# Designing an antibody Fv against a GntR family regulator

The target is a GntR family transcriptional regulator from Streptomyces uncialis.

Target sequence: MSYGPDDQIERDAPDAPYEQLAEILRARIARGDWKPDRALTAETRLSGEYKLSRPTIRRAIDALVDAGLVYRVPGRGAFVTARGAGGDT

Starting Fv, with the heavy chain (HC) and light chain (LC) each numbered sequentially: VH: EVQLVESGGGLVQPGGSLRLSCAASGYTFRHSLMNWVRQAPGKGLEWVGDIILFFTYENYNQNFKDRFTISRDKSKNTAYLQMNSLRAEDTAVYYCARARVGGPGQNVLAYWGQGTLVTVSS VL: DIQMTQSPSSLSASVGDRVTITCRASESISGNLGNYLNWFQQKPGKAPKLLIYSASTLQSGVPSRFSGSGSGTDFTLTISSLQPEDFATYYCHQISYDSWAFGQGTKVEIK

Here is the predicted structure of the unmutated complex.
Amino acid sequence: MSYGPDDQIERDAPDAPYEQLAEILRARIARGDWKPDRALTAETRLSGEYKLSRPTIRRAIDALVDAGLVYRVPGRGAFVTARGAGGDT
Amino acid sequence: EVQLVESGGGLVQPGGSLRLSCAASGYTFRHSLMNWVRQAPGKGLEWVGDIILFFTYENYNQNFKDRFTISRDKSKNTAYLQMNSLRAEDTAVYYCARARVGGPGQNVLAYWGQGTLVTVSS
Amino acid sequence: DIQMTQSPSSLSASVGDRVTITCRASESISGNLGNYLNWFQQKPGKAPKLLIYSASTLQSGVPSRFSGSGSGTDFTLTISSLQPEDFATYYCHQISYDSWAFGQGTKVEIK
Repeated sequence: MSYGPDDQIERDAPDAPYEQLAEILRARIARGDWKPDRALTAETRLSGEYKLSRPTIRRAIDALVDAGLVYRVPGRGAFVTARGAGGDT
Repeated sequence: EVQLVESGGGLVQPGGSLRLSCAASGYTFRHSLMNWVRQAPGKGLEWVGDIILFFTYENYNQNFKDRFTISRDKSKNTAYLQMNSLRAEDTAVYYCARARVGGPGQNVLAYWGQGTLVTVSS
Repeated sequence: DIQMTQSPSSLSASVGDRVTITCRASESISGNLGNYLNWFQQKPGKAPKLLIYSASTLQSGVPSRFSGSGSGTDFTLTISSLQPEDFATYYCHQISYDSWAFGQGTKVEIK
């Protein structure tokens, strides 16, 4: 299933909510919603925007970290890697 | 433990096509990069491109993006390299390699398969 | 595209020698997170083996005689006391944003 940057979570879909969110956030990064070395929207705001628990948001961000698209800075949040921004340099 | 097994190499005529497979076993790094890297006989390593099996992401070396396509079948935990319009200079051992996180924002090719030989010759 | 140039292309050295291999990137491969450069060792007929990542961090299980240094565009792999098992070809590898690229390799021969 392909996810776009404006998609919403489908709770009865076969993909887990955190996987859906990870795909949506990847698409938003690729669209340029966040530039390299800039912070993603805070977890509390993402939780409200997508109606998902903060642990679920964190798990989605962890998937992006594992993919090398995002990195965490303790106390500062999650940031887009140069790799995550794709071909927009 | 991650194990990677490439297959699908062989002899093919110039202008032909071939599809390589990389089967991964062991569950670690579900969302990590799976890479194709090739090495022509007596030559150095050349990155071809990458994909994530459980994520919508592909990236290509610009030299190959017109002729090569990377795809996946997550039900089989397998990545594919479709090579079209093959030329003699595409003769190489093709490796798959799996990345892990080496530090914040740092991916490293820590796991490699044994490689599969592609020979393009008339 | 970032191009990686290794120097020298080959070298011969004796067991116990200090060996230095350099890698130069066509533009900076440093960022907020450090250096996007790795080093690999490859023996004939084998897949490459990761030695060093983030320019200077030693991979687990790699002997301490291997070390890496550098930043920006200039990077160095050093073998402090060459051993017989270190006969191999060494590659630098950049993992920057647009594409990943290997250096052309440095063949180390024990003489």

All structures and outcomes here are computed predictions, and none was measured in an experiment.

## HC CDR-H1 and CDR-H2

Problem: What is the likely effect of HC L33I?

Solution: A large loss in binding is predicted. In the starting design, this CDR-H1 leucine only grazes target A67 and R83. With isoleucine, the Fv cannot be placed reliably on the target, so there are no new contacts to explain the loss. Branching next to the backbone may fit poorly here.

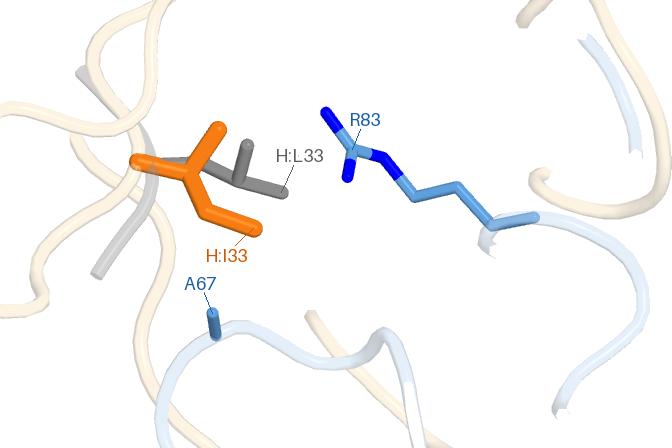
HC L33I beside target A67 and R83, with the old side chain in gray, the new one in orange and target residues in blue. Each close-up shows one of several predicted models, with close polar atoms joined by dashes; the description keeps to bonds found in a majority of the models.

Problem: Suppose HC Y57F were present. Would the Fv be a poorer binder?

Solution: Yes, it is predicted to be poorer. This CDR-H2 tyrosine rests against target L69 and R83 and hydrogen-bonds to the arginine. Phenylalanine keeps the ring but lacks the hydroxyl, and its complex is too uncertain to interpret. The hydroxyl probably helps hold target R83.

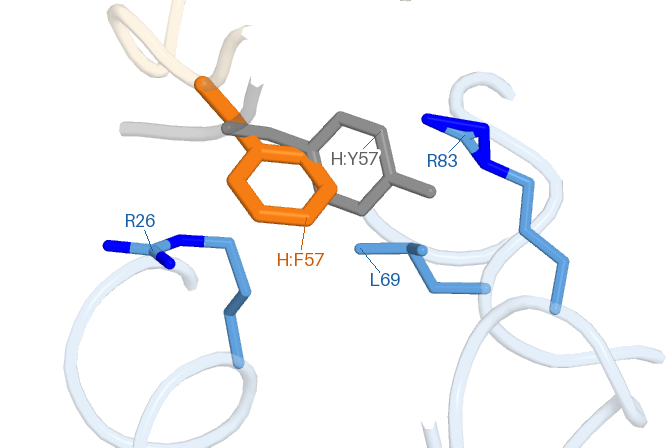
HC Y57F with target R26, L69 and R83.

Problem: Would HC H31R make the binder better?

Solution: Probably not; it looks worse. The CDR-H1 histidine lies against target A63, and its backbone hydrogen-bonds to that of target A67. Arginine gives no dependable binding arrangement. Its longer, charged side chain may be hard to accommodate against this helix.

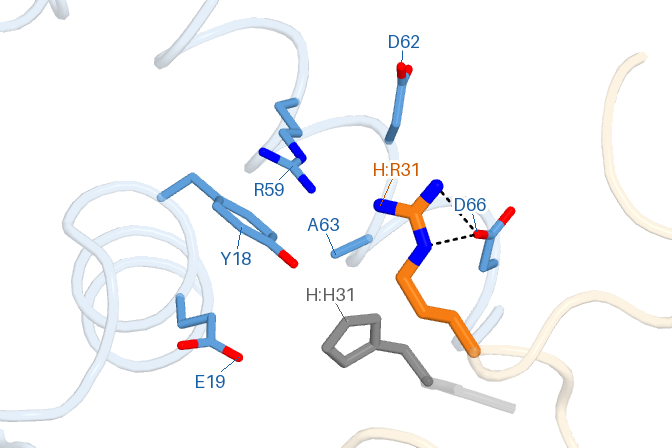
HC H31R among target Y18, E19, R59, D62, A63 and D66.

Problem: Does HC R30Y give better affinity than the starting design has?

Solution: No, predicted affinity is about equal. The arginine's salt bridge with target E19 disappears, and tyrosine finds no lasting partner. Meanwhile HC F54 meets target E19, and HC I52 replaces HC F55 against target L69. The salt bridge seems dispensable, perhaps because these neighbours compensate.

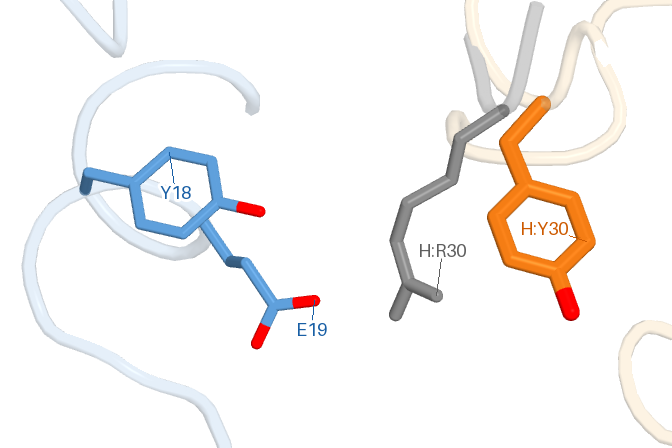
HC R30Y near target Y18 and E19.

Problem: True or false: HC R30N/S32I would cost the Fv some binding.

Solution: True, and the predicted loss is large. Originally HC R30 pairs with target E19, while HC S32 just brushes target D66. The variant has no trustworthy placement. Since tyrosine is tolerated at HC 30, losing the salt bridge is unlikely to be the whole cause, but either new residue could be responsible.

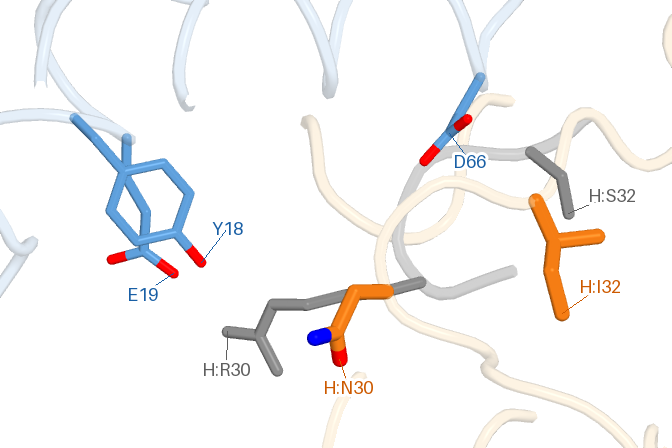
HC R30N/S32I with target Y18, E19 and D66.

## The HC loops around target A67 and G68

Problem: What is HC N107L likely to do?

Solution: A gain in binding is predicted. The CDR-H3 asparagine hardly reaches target D66, A67 and G68, whereas leucine settles onto G68. Glycine leaves the backbone exposed, and a nonpolar side chain plausibly covers it well. HC H31 also gains contact with target Y18, and HC F54 with target E19. This variant becomes the best design so far.

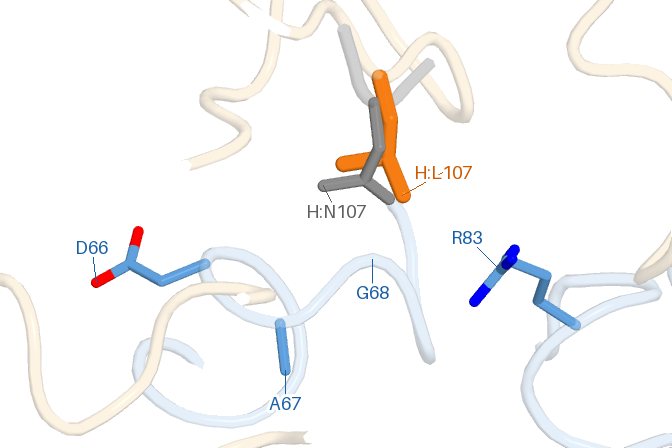
HC N107L beside target D66, A67, G68 and R83.

Problem: Suppose HC I52L/E58Y were added. Would binding be poorer?

Solution: No, it is predicted to be better, and both CDR-H2 changes are carried forward. Leucine touches target A67 and L69, as isoleucine does. The glutamate only skims target G87, while tyrosine lies along target D88 and T89, with a backbone-to-backbone hydrogen bond to D88. The backbone bond from HC H31 to target A67 is lost. Removing a negative charge near an aspartate may help, though this variant cannot separate the two changes.

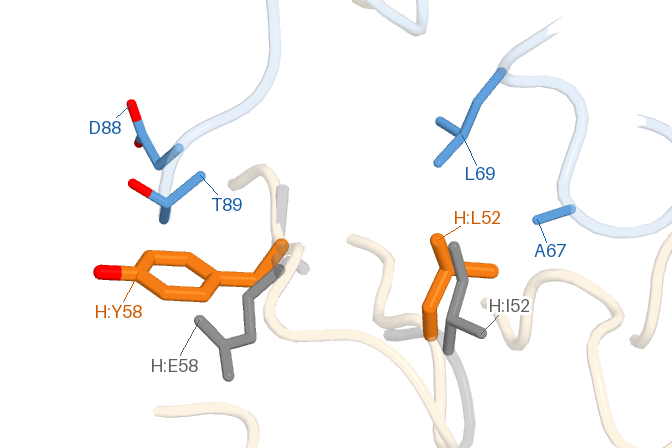
HC I52L/E58Y with target A67, L69, D88 and T89.

Problem: Would HC L107Y improve on the best design so far?

Solution: Probably not; it looks worse, so leucine stays. Leucine contacts target G68, while tyrosine presses against target A67, G68 and R83 and hydrogen-bonds to the backbone of the first two. The backbone of LC Y97 also gains a bond to target R83. These added contacts do not explain the loss; the larger, more polar side chain may be costly to bury.

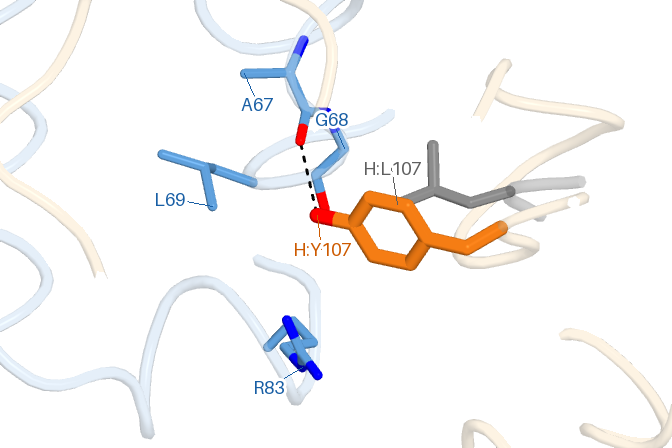
HC L107Y with target A67, G68, L69 and R83.

## The binder near target E19, T89 and D37

Problem: Does HC S32V/F54R give better affinity than the best design so far?

Solution: No, modelled affinity is poorer. At HC 54, a salt bridge to target E19 replaces ring packing, but HC R30 loses its own bridge to that glutamate, suggesting a mere exchange of partners. Valine loses the serine's faint contact with target D66. Elsewhere, hydrogen bonds form to target A67 and R83, and LC D98 stops packing against target G86. Neither change can be blamed alone.

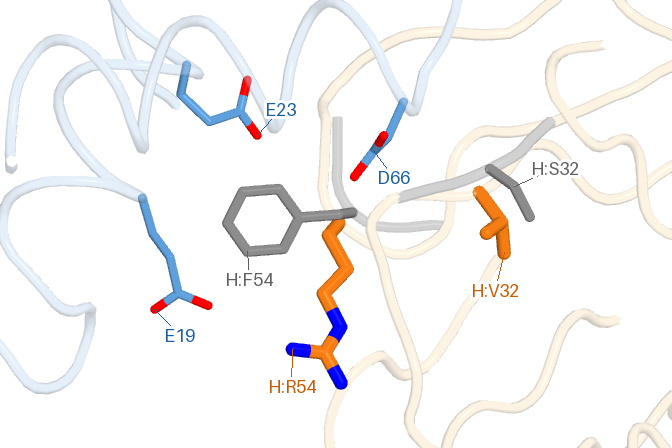
HC S32V/F54R near target E19, E23 and D66.

Problem: True or false: HC T56L/LC N32I would weaken binding.

Solution: False; predicted binding is retained, though the pair is not adopted. Leucine meets target T89 just as threonine does. In CDR-L1, isoleucine reaches target D37, where asparagine has no stable contact. Target R83 gains contacts with HC L107 and LC Y97 but loses its backbone bond to HC Y57, and LC D98 slips off target G86. These shifts may cancel out.

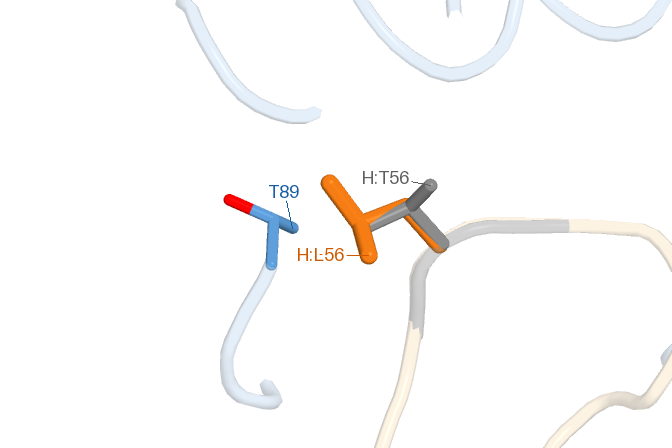
HC T56L beside target T89.

## LC CDR-L3 and CDR-L1

Problem: What is the likely effect of LC Y97Q?

Solution: The expected result is a gain in binding, and the change is kept. The CDR-L3 tyrosine leans on target A82, while glutamine scarcely reaches target R83. LC D98 also loses its packing against target G86, so the contacts do not account for the gain. In the starting design this tyrosine touches target D88 and T89, which HC Y58 now covers, so its ring may have become unnecessary.

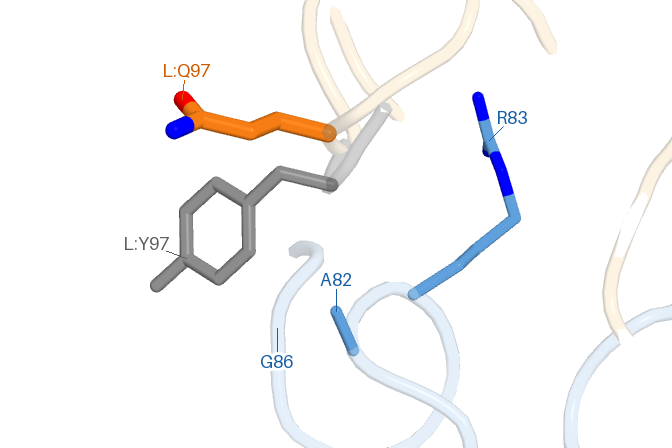
LC Y97Q with target A82, R83 and G86.

Problem: Suppose LC N32I were added by itself. Would the Fv be a poorer binder?

Solution: No, it is expected to be about as good, and asparagine stays. Light contact with target D37 and Y71 gives way to packing against D37. A hydrocarbon side chain probably gains little from lying against a charged aspartate.

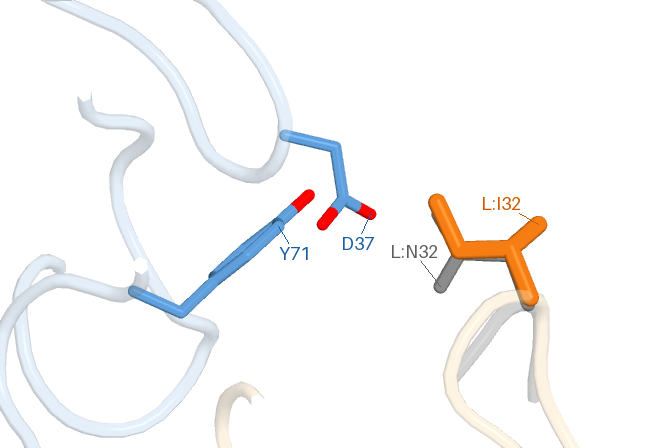
LC N32I near target D37 and Y71.

Problem: Would LC S96G make the binder better?

Solution: Probably not; it looks unchanged and is not carried forward. Neither residue holds a consistent contact with the target. LC D98 loses its hydrogen bond to the backbone of target G87, apparently at little cost.

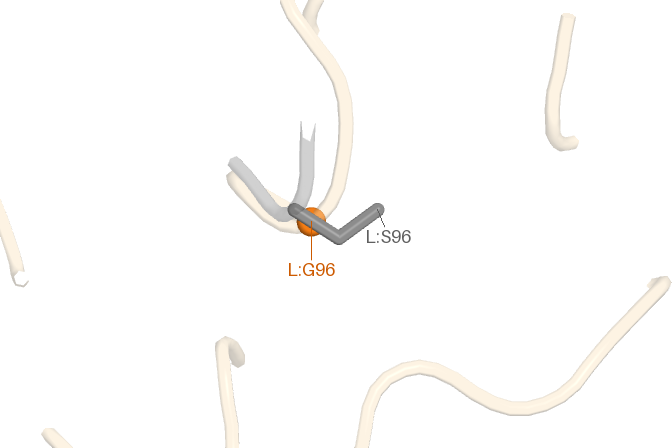
LC S96G, with no target residue close enough to be drawn.

## HC side chains facing target R83, A67 and L69

Problem: Does HC L33N give better affinity than the best design so far?

Solution: No, computed affinity is poorer. Leucine now sits against target R83, which asparagine barely reaches, and HC Y57 loses a hydrogen bond to that arginine. New packing by HC F54 on target E19 and LC D98 on target G86 does not make up the difference. Since isoleucine also fares poorly here, leucine's shape probably matters along with its nonpolar character.

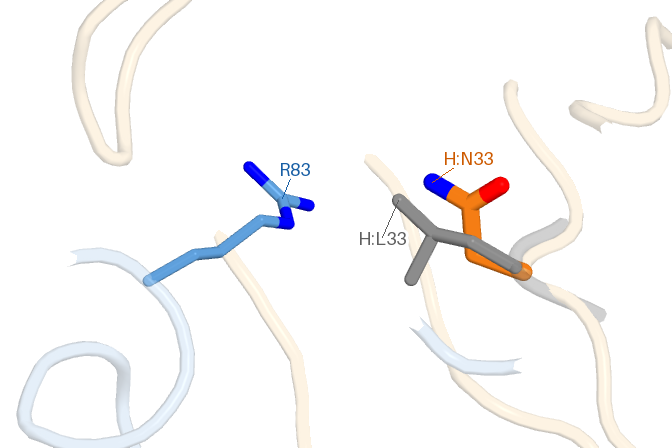
HC L33N beside target R83.

Problem: True or false: HC L52W would cost the Fv some binding.

Solution: True, binding is predicted to fall. Tryptophan keeps the contacts with target A67 and L69 and adds target R26, A63 and L64. However, HC F55 loses target R26 and L64, and HC H31 switches its hydrogen bond from target E19 to D66. The large ring seems to compete for a surface that HC F55 already fills.

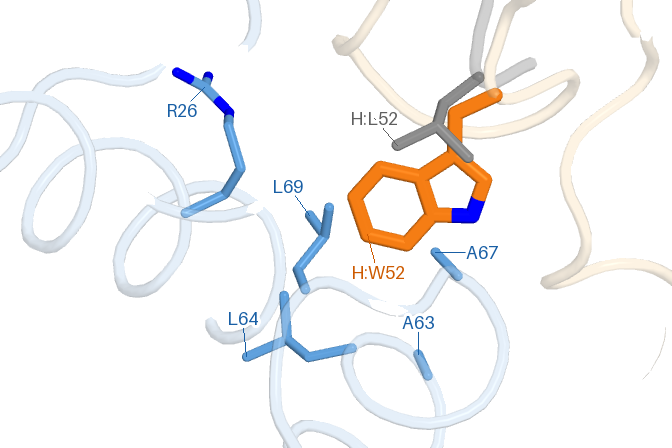
HC L52W among target R26, A63, L64, A67 and L69.

Problem: What is the likely effect of HC L52I, which restores the starting residue?

Solution: A large loss in binding is predicted, so leucine stays. Both isomers touch target A67 and L69, but with isoleucine HC H31 loses its hydrogen bond to target E19, and framework residue HC K74 loses its salt bridge to target D15. Branching near the backbone may shift how the heavy chain sits. This variant isolates HC 52 and indicates that leucine matters in the present design.

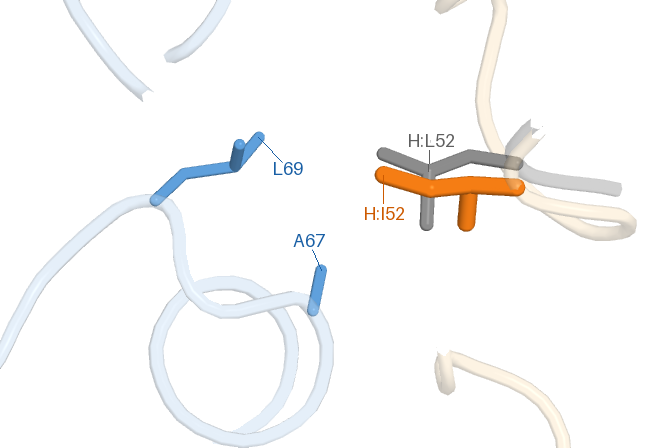
HC L52I with target A67 and L69.

## The whole interface

The best design overall carries HC I52L/E58Y/N107L and LC Y97Q. It is predicted to bind far better than the starting design, with a confidently modelled interface.

Final sequence: VH: EVQLVESGGGLVQPGGSLRLSCAASGYTFRHSLMNWVRQAPGKGLEWVGDILLFFTYYNYNQNFKDRFTISRDKSKNTAYLQMNSLRAEDTAVYYCARARVGGPGQLVLAYWGQGTLVTVSS VL: DIQMTQSPSSLSASVGDRVTITCRASESISGNLGNYLNWFQQKPGKAPKLLIYSASTLQSGVPSRFSGSGSGTDFTLTISSLQPEDFATYYCHQISQDSWAFGQGTKVEIK

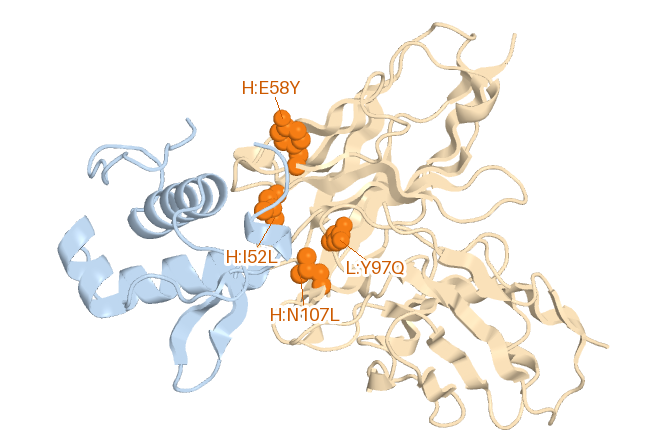
The final complex, with the target in pale blue, the binder in pale orange and the side chains that differ from the start as orange spheres.

The predictions favor a binder that surrounds target R83, using an acidic partner at HC D50, a hydroxyl-bearing ring at HC Y57, and packing from HC L33, LC D98 and LC W100. On the neighbouring helices, HC F55 spans target A22, E23, R26, A63, L64 and A67, and histidine is preferred to arginine at HC 31. Of these binder positions, only HC 31, 33 and 57 are tested by variants.

They also favor leucine at HC 52, over target A67 and L69, and at HC 107, over target G68. Tyrosine at HC 58 lies along the target's tail, although its own contribution is not isolated, and with it in place glutamine is preferred to tyrosine at LC 97. HC 30 and 56 and LC 32 and 96 each tolerate a substitution without predicted benefit.

The predictions disfavor isoleucine at HC 33 or 52, asparagine at HC 33, removal of the HC Y57 hydroxyl, and the large aromatic rings tried at HC 52 and 107. Branched residues at HC 32 are suspect, though tried only alongside other changes. On this target, a side chain that fits its neighbours appears to matter more than one that adds contacts.